# A nanobody against a Virgibacillus glutaredoxin domain

A methionine on a helix, among lysines and acidic residues, marked the site on our target, a glutaredoxin domain-containing protein from Virgibacillus sp. SK37.

The target sequence: MLIYISEDNKDCKKLMKQMDEWKVPYEVRNVTENSKYKNELQEKGVYGTPATYIGKEPNAILGFQKEKIRSSLGLADTNLNHSKTYSSQ

The starting nanobody: QVQLQESGGGLVQAGGSLRLSCAASERLSRTSTVGWFRQAPGREREFLAQIHLLYDLTYYAESVKDRTTISRDNAKNTVYLEMNNLNADDTGIYFCAAARSGASRLEEYYDYWGQGTQVTVSS

Predicted starting complex, target first:
């Protein structure tokens, strides 16, 4: 999970807080600190933050869309899989 | 490479408190997270607390949240862990760690690790 953030955006803080509460690991890219990250978003046609990329999905979830992020993470479906293998390596 | 150094460990009486420091050799990025972990003898290393440096956003393991505080100073190069009401189960090696950008309670997300400081709780 990759989140593009800006420093003075309260929705970025809320999103990070919610990911912590859900125990979801994430990486951040700060567009305020590094213009390279702002350019990366603009090349994808994205002009706002937070912008969230989950897995291999090419399109960002724009803003703090809590339920859309939860659904895209697939949290409920993994508990119903009957085939699982533990790796102790 | 950033080097982390824990200090403030040692022998503590049961019911007492600890205050650990984590000093970084250079300023961490604003997107960094500093976490505290501990390892009791014969056990896996466990997450205790983290602080996101950009927002000072804290998160605590449920087992310790009622008696634990993570904080940092204005210089942003030192992070502290305070824990109260210690018991024998709190004995172990305490580590600080830093993730360059992002957060996780999983230790594999942390890029830099201190050497650890021993805390021993006597009854």
């Amino acid at each position: 999970m990759l989140i593009y953030i800006s420093e003075d955006n309260k929705d970025c803080k809320k999103l990070m807080k919610q990911m912590d509460e859900w125990k979801v690991p994430y990486e951040v890219r700060n567009v305020t600190e590094n213009s390279k990250y702002k350019n990366e978003l603009q090349e994808k046609g994205v002009y706002g933050t937070p912008a969230t990329y989950i897995g291999k999905e090419p399109n960002a979830i724009l803003g703090f869309q809590k339920e859309k992020i939860r659904s895209s993470l697939g949290l409920a479906d993994t508990n119903l899989n009957h085939s699982k293998t533990y790796s102790s390596q | 490479q950033v080097q982390l150094q824990e200090s403030g460990g040692g022998l503590v009486q049961a019911g007492g408190s600890l205050r650990l420091s984590c000093a970084a050799s250079e300023r961490l990025s604003r997107t960094s997270t500093v976490g505290w972990f501990r390892q009791a003898p014969g056990r896996e290393r466990e997450f205790l607390a983290q602080i996101h440096l950009l927002y000072d956003l804290t998160y605590y393991a449920e087992s310790v949240k009622d008696r634990t505080t993570i904080s940092r100073d204005n210089a942003k190069n030192t992070v502290y862990l305070e824990m109260n009401n210690l018991n024998a189960d709190d004995t172990g090696i305490y580590f600080c760690a830093a993730a360059r950008s992002g957060a996780s309670r999983l230790e594999e997300y942390y890029d830099y690790w201190g050497q650890g400081t021993q805390v021993t709780v006597s009854s």

Every structure and outcome here came from prediction, and no affinity was measured. Numbering runs sequentially along each chain, without an antibody scheme. All substitutions were in the binder, and each mutant was built on and compared with the best design so far, the baseline.

## The helix and its neighboring loops

The model said L54M, Y55W and L57E together weakened the interface greatly. These CDR2 positions had rested on the target: L54 on E7, Y55 on C12, K13 and M16, and L57 on M16 and K17. The mutant had no reliable pose, so we could not apportion blame.

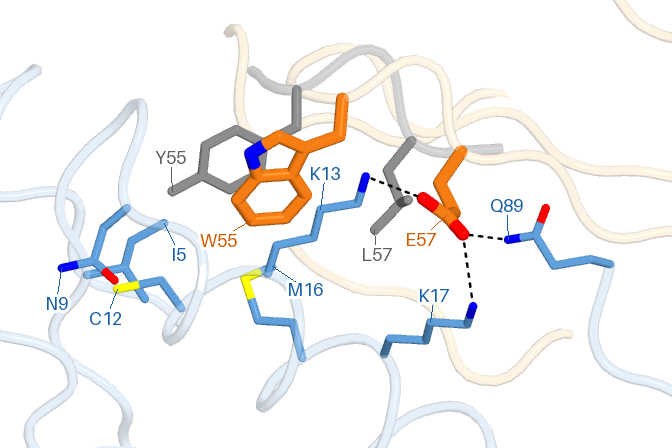
Y55W and L57E near target C12, K13, M16 and K17, with old side chains gray, new ones orange and target residues blue. Here and below, any dashes link polar atoms that lie close in one sampled model; only those that persist from model to model count as bonds in the text.

With Y55G, predicted binding went far down, again without a dependable pose. Glycine offered neither the ring that had covered the target's helix nor the hydrogen bond to its S6 backbone.

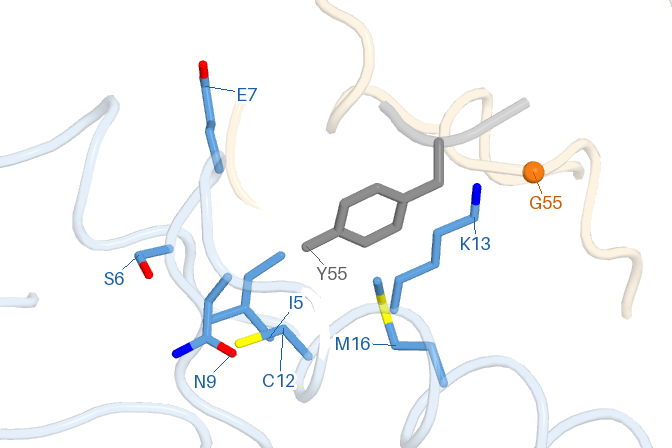
Y55G beside target S6, C12, K13 and M16.

In the R30K, T31S variant, predicted recognition was better, and this became the baseline. In CDR1, lysine kept arginine's salt bridge to target E7 and added a backbone hydrogen bond to E33. Serine traded threonine's packing on target V28 and N30 for a hydrogen bond to E33, which binder S29 also reached. Engaging that second glutamate plausibly helped.

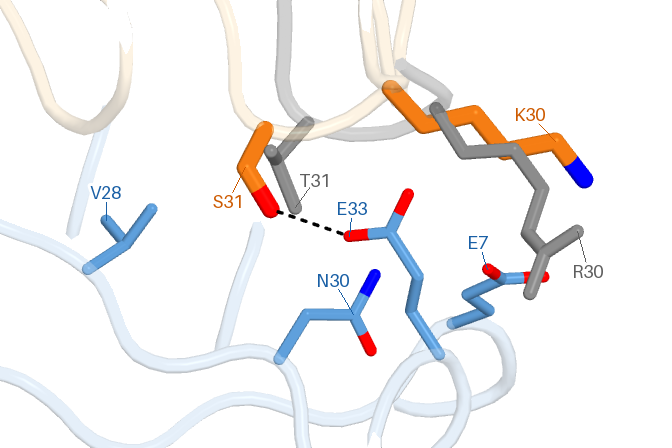
R30K and T31S with target E7, V28, N30 and E33.

When the binder carried L54G, L57R and G102Y, its expected affinity fell steeply. The leucines had covered target I5, E7, M16 and K17, while the CDR3 glycine had only grazed Y26 through V28. No credible pose emerged to distinguish lost packing from added charge or bulk.

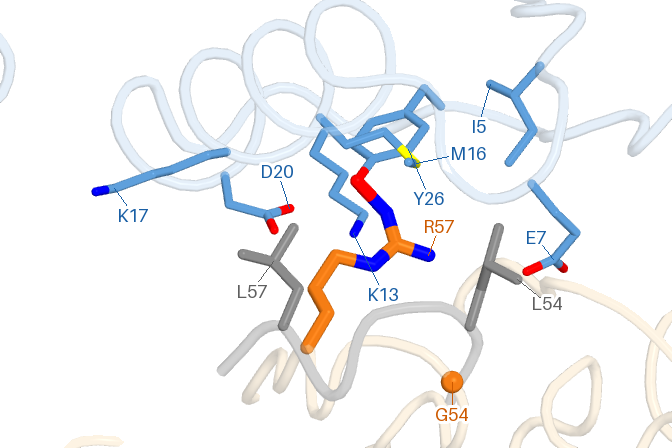
L54G and L57R near target I5, E7, M16 and K17.

Carrying H52K, the nanobody was predicted to bind more weakly. Like histidine, this CDR2 lysine lay on target M16, and it added a salt bridge to D20 and a hydrogen bond to Y26. But binder Q50 lost its own hydrogen bond to D20, so the new pairing may have disturbed a better arrangement.

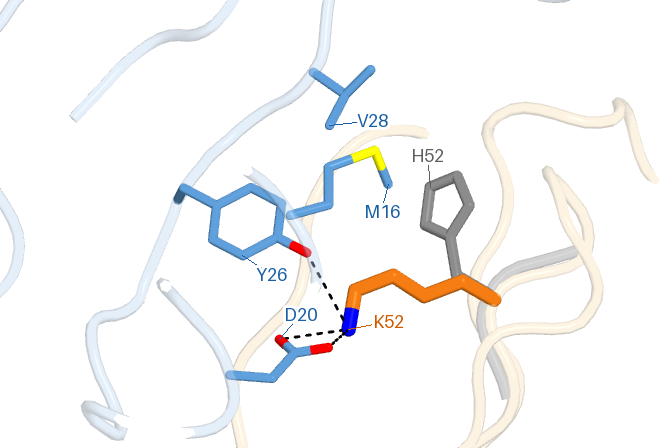
H52K among target M16, D20 and Y26.

The model said S31N with Y55F left the interface about as strong, and the baseline stayed. Asparagine kept the bond to target E33 and added contacts with V28 and N30, though binder S29 let go of E33. Phenylalanine lost the bond to target S6 but still covered the helix, suggesting that the ring mattered more than the hydroxyl.

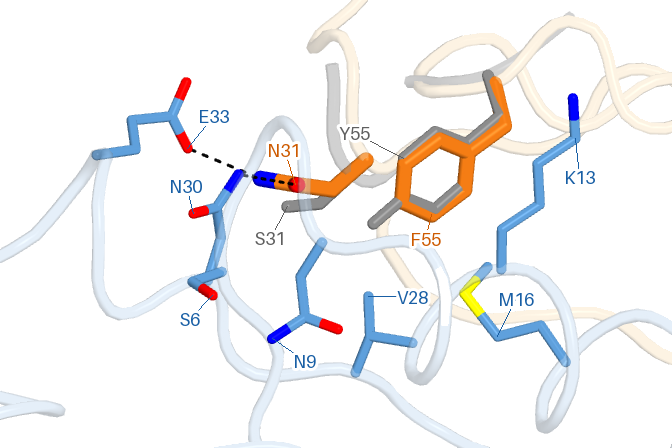
S31N and Y55F with target S6, K13, M16, N30 and E33.

## The strand and the acidic side of the site

With Y59I, S101D and Y109K, computed binding went down. Isoleucine still touched target D20 from CDR2, but Q50's bond there disappeared. In CDR3, lysine gave up tyrosine's packing on target P25, while aspartate, like serine, only brushed the strand, bringing negative charge near E27. Any of these could have contributed.

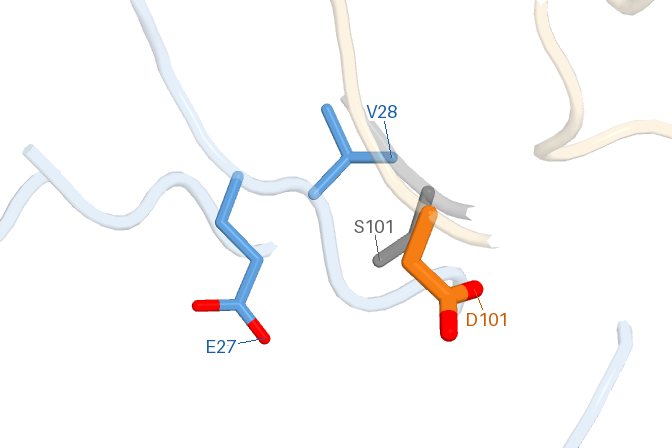
S101D near target E27 and V28.

In the K30I, Y55F variant, modelled recognition was poorer. Phenylalanine held the helix contacts without the S6 bond, whereas isoleucine lost both the salt bridge to target E7 and the backbone bond to E33. That made K30I the likelier cause.

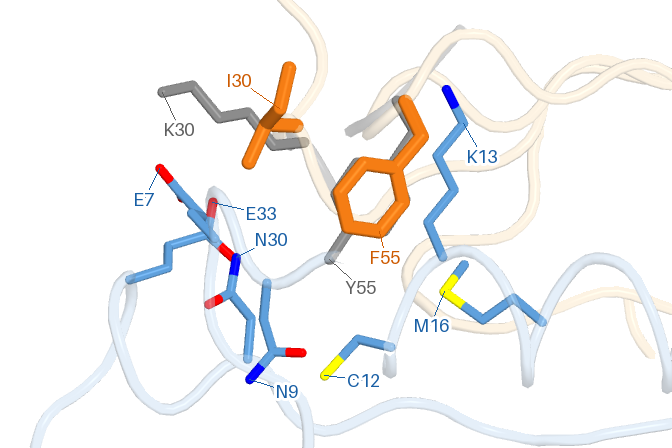
K30I and Y55F near target E7, K13, M16 and E33.

Given S104R and L106I, the binder's predicted affinity fell sharply. Serine had sat against target P25; arginine merely skimmed Y26, and position 106 lost its already faint contact. Binder A103 also lost its backbone hydrogen bond to target Y26, and Q50 and Y59 left D20, as though CDR3 no longer seated properly.

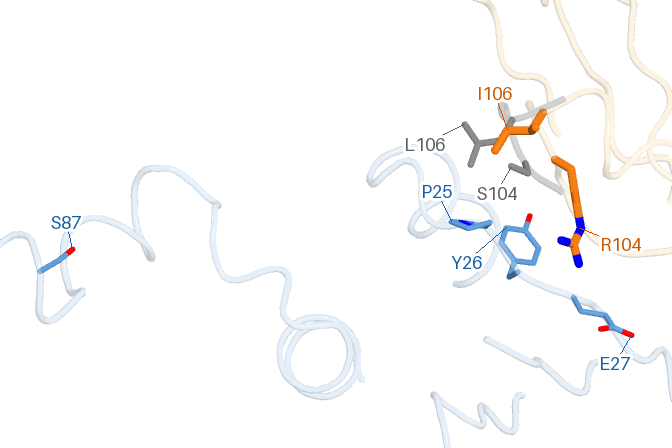
S104R and L106I near target P25, Y26 and S87.

Carrying G102S, the nanobody was a stronger predicted binder and became the baseline. Glycine had scarcely met the strand, while serine packed against target E27, although binder S29 lost its bond to E33. A small neutral side chain may have filled a gap or steadied the loop.

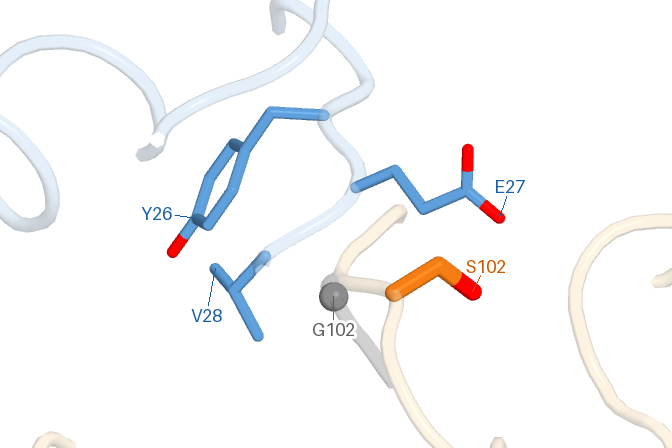
G102S beside target Y26, E27 and V28.

## Around the target's D20, E7 and Y26

The model said S31N, H52K and Y55F together weakened the interface severely. Asparagine bonded to target N30 as well as E33, and phenylalanine lost tyrosine's backbone bonds to S6 and N9. Lysine left target M16 for D20 and Y26, while binder Q50 and Y59 lost hold of D20.

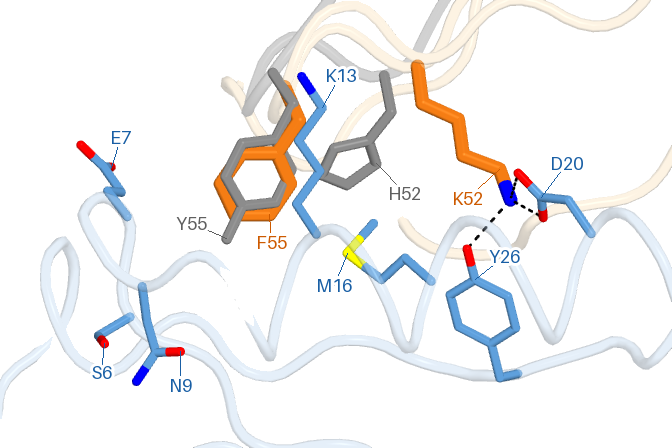
H52K and Y55F near target S6, N9, M16, D20 and Y26.

With just H52K and Y55F, predicted binding again went far down, so the drop did not require S31N. Lysine paired with target D20, Q50's bond vanished, and phenylalanine lacked the bonds to S6 and N9. The loss exceeded that of H52K alone, perhaps because the hydroxyl mattered more in a disturbed CDR2, though the baseline had also changed.

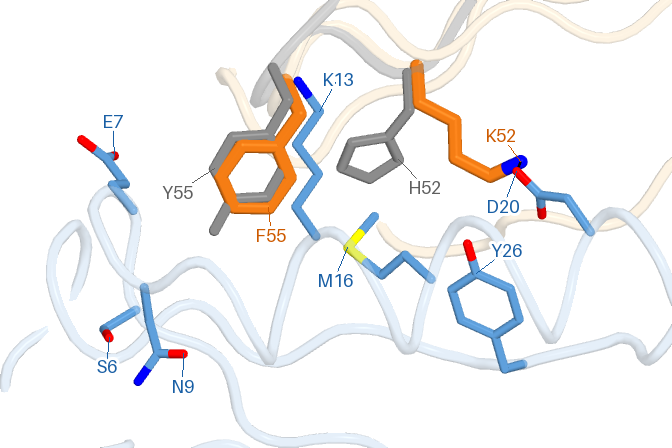
H52K and Y55F with target S6, E7, M16, D20 and Y26.

In the K30I variant, computed recognition was poorer. The salt bridge to target E7 and the backbone bond to E33 were gone, even as binder S29 regained E33. This isolated the substitution and suggested that a hydrocarbon was a poor partner for these glutamates.

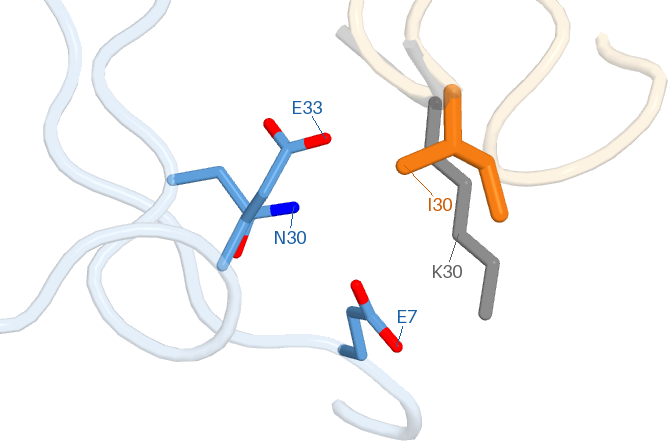
K30I near target E7, N30 and E33.

When the binder carried Y55F, A103G and L106K, expected affinity fell a long way. Phenylalanine again kept only its packing, and lysine, replacing a marginal contact with target P25, found no stable partner. Glycine retained the backbone bond to target Y26 but lost alanine's packing there, possibly loosening CDR3. Binder H52 gained bonds to target D20 and Y26, while Q50 lost D20.

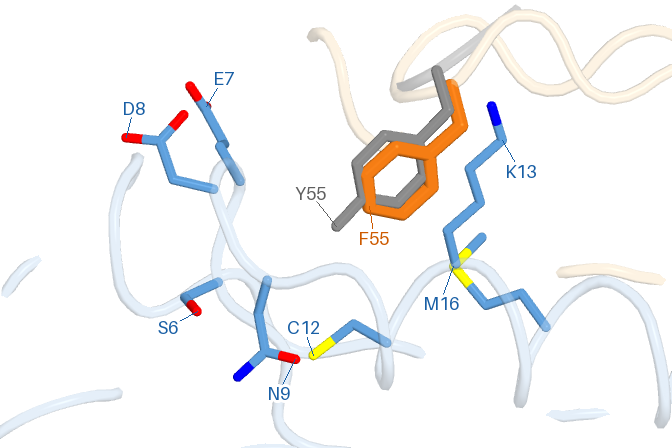
Y55F beside target S6, N9, C12, K13 and M16.

## The target's lysines and the surfaces beside them

Carrying S31N, Y55F and R105Y, the nanobody was predicted to bind more strongly, and all three entered the baseline. Asparagine added target N30 to its E33 bond, and phenylalanine kept the helix packing without tyrosine's hydrogen bonds. In CDR3, arginine had placed a positive charge against target K23; tyrosine packed there without that repulsion. Since the other two had been neutral on an earlier baseline, R105Y was the likeliest contributor, though it was never tested alone.

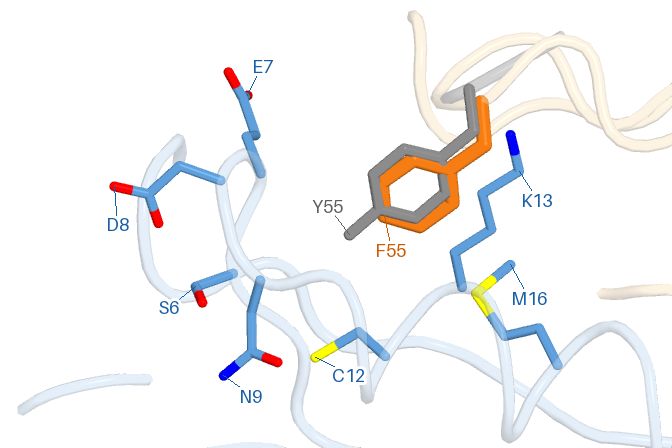
Y55F against target C12, K13 and M16.

The model said H52R weakened the interface markedly. Arginine exchanged histidine's packing on target M16 for a salt bridge to D20 and a hydrogen bond to Y26. As with lysine, Q50's bond to D20 disappeared, and the binder's L54 and L57 changed contacts. A long cation seemed to unsettle CDR2.

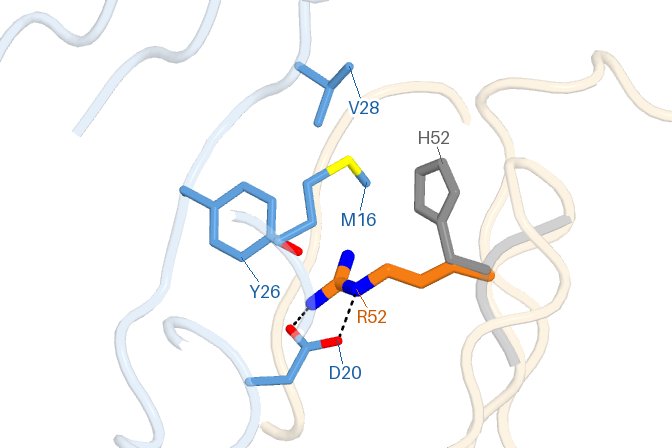
H52R among target M16, D20 and Y26.

With F55I, predicted binding dropped heavily. Isoleucine still met target K13 and M16 but no longer reached C12. Being hydrophobic was apparently not enough without the reach of a flat ring.

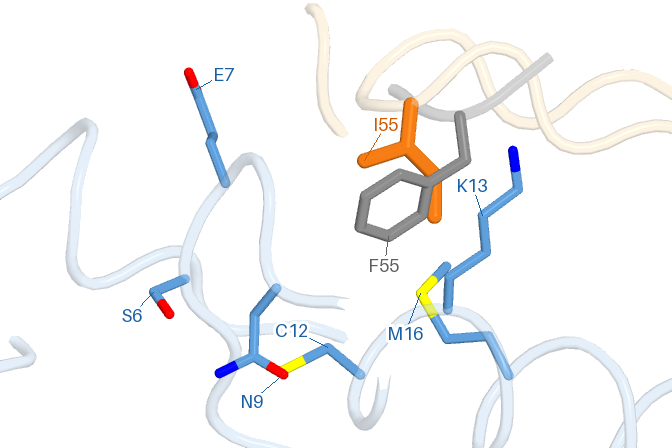
F55I beside target C12, K13 and M16.

In the L57K, A103Y variant, modelled recognition was far poorer. Leucine had rested on target M16 and K17, and alanine against Y26. Charge repulsion and crowding were both plausible, but there was no trustworthy pose to check.

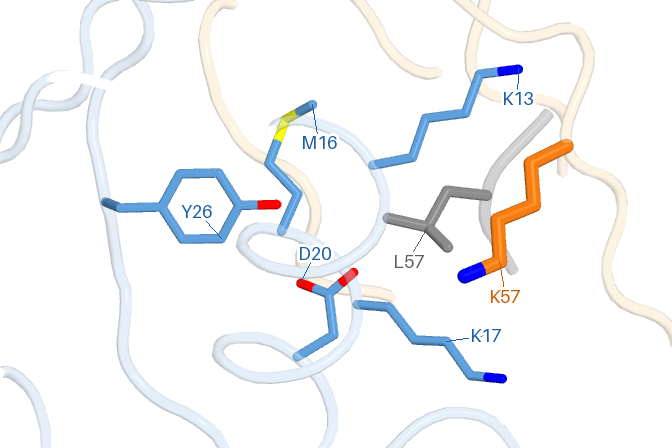
L57K near target K13, M16 and K17.

Given S102D, the binder's expected affinity fell sharply. Serine had touched target Y26 and E27 only lightly in this baseline; aspartate set a like charge beside E27. Binder S101 lost its backbone bond to target V28, suggesting that repulsion shifted the loop, and a new bond from Y105 to the K23 backbone did not compensate.

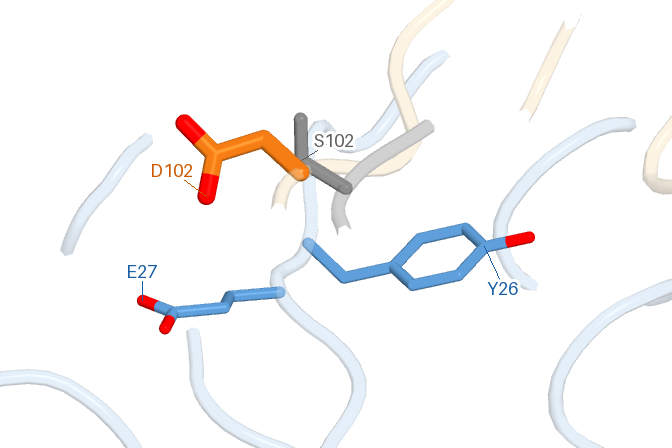
S102D near target Y26 and E27.

## What the target wanted

The best design carried R30K, T31N, Y55F, G102S and R105Y relative to the start. It was predicted to bind far better than the starting nanobody, with moderate confidence in its interface.

Its sequence: QVQLQESGGGLVQAGGSLRLSCAASERLSKNSTVGWFRQAPGREREFLAQIHLLFDLTYYAESVKDRTTISRDNAKNTVYLEMNNLNADDTGIYFCAAARSSASYLEEYYDYWGQGTQVTVSS

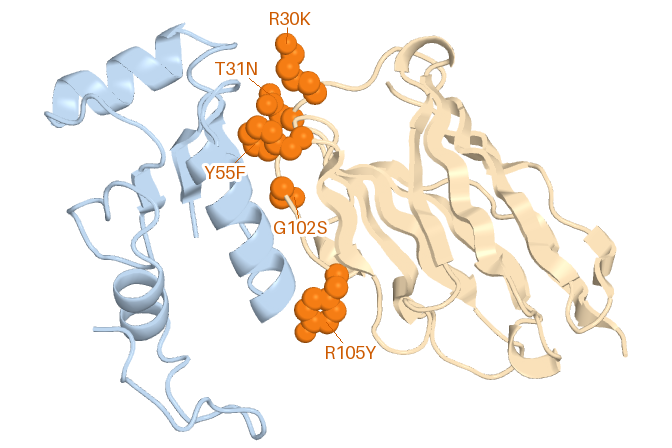
The final complex, with the target pale blue, the binder pale orange and side chains that differ from the start as orange spheres.

On the target's helix, the predictions favored tyrosine or phenylalanine at binder position 55 over C12, K13 and M16, with histidine at 52 and Q50 bonded to D20. The flanking leucines at 54 and 57 were retained, though only ever changed in combination. In CDR1, they favored a positive residue at 30 for target E7 and a small polar one at 31 for E33.

In CDR3, they favored small neutral residues at 101 through 104, allowing backbone bonds to target Y26 and V28, with tyrosines at 105 and 109 against K23 and P25. They argued against glycine or isoleucine at 55, isoleucine at 30, aspartate at 102, and lysine or arginine at 52, even where those cations made a new salt bridge.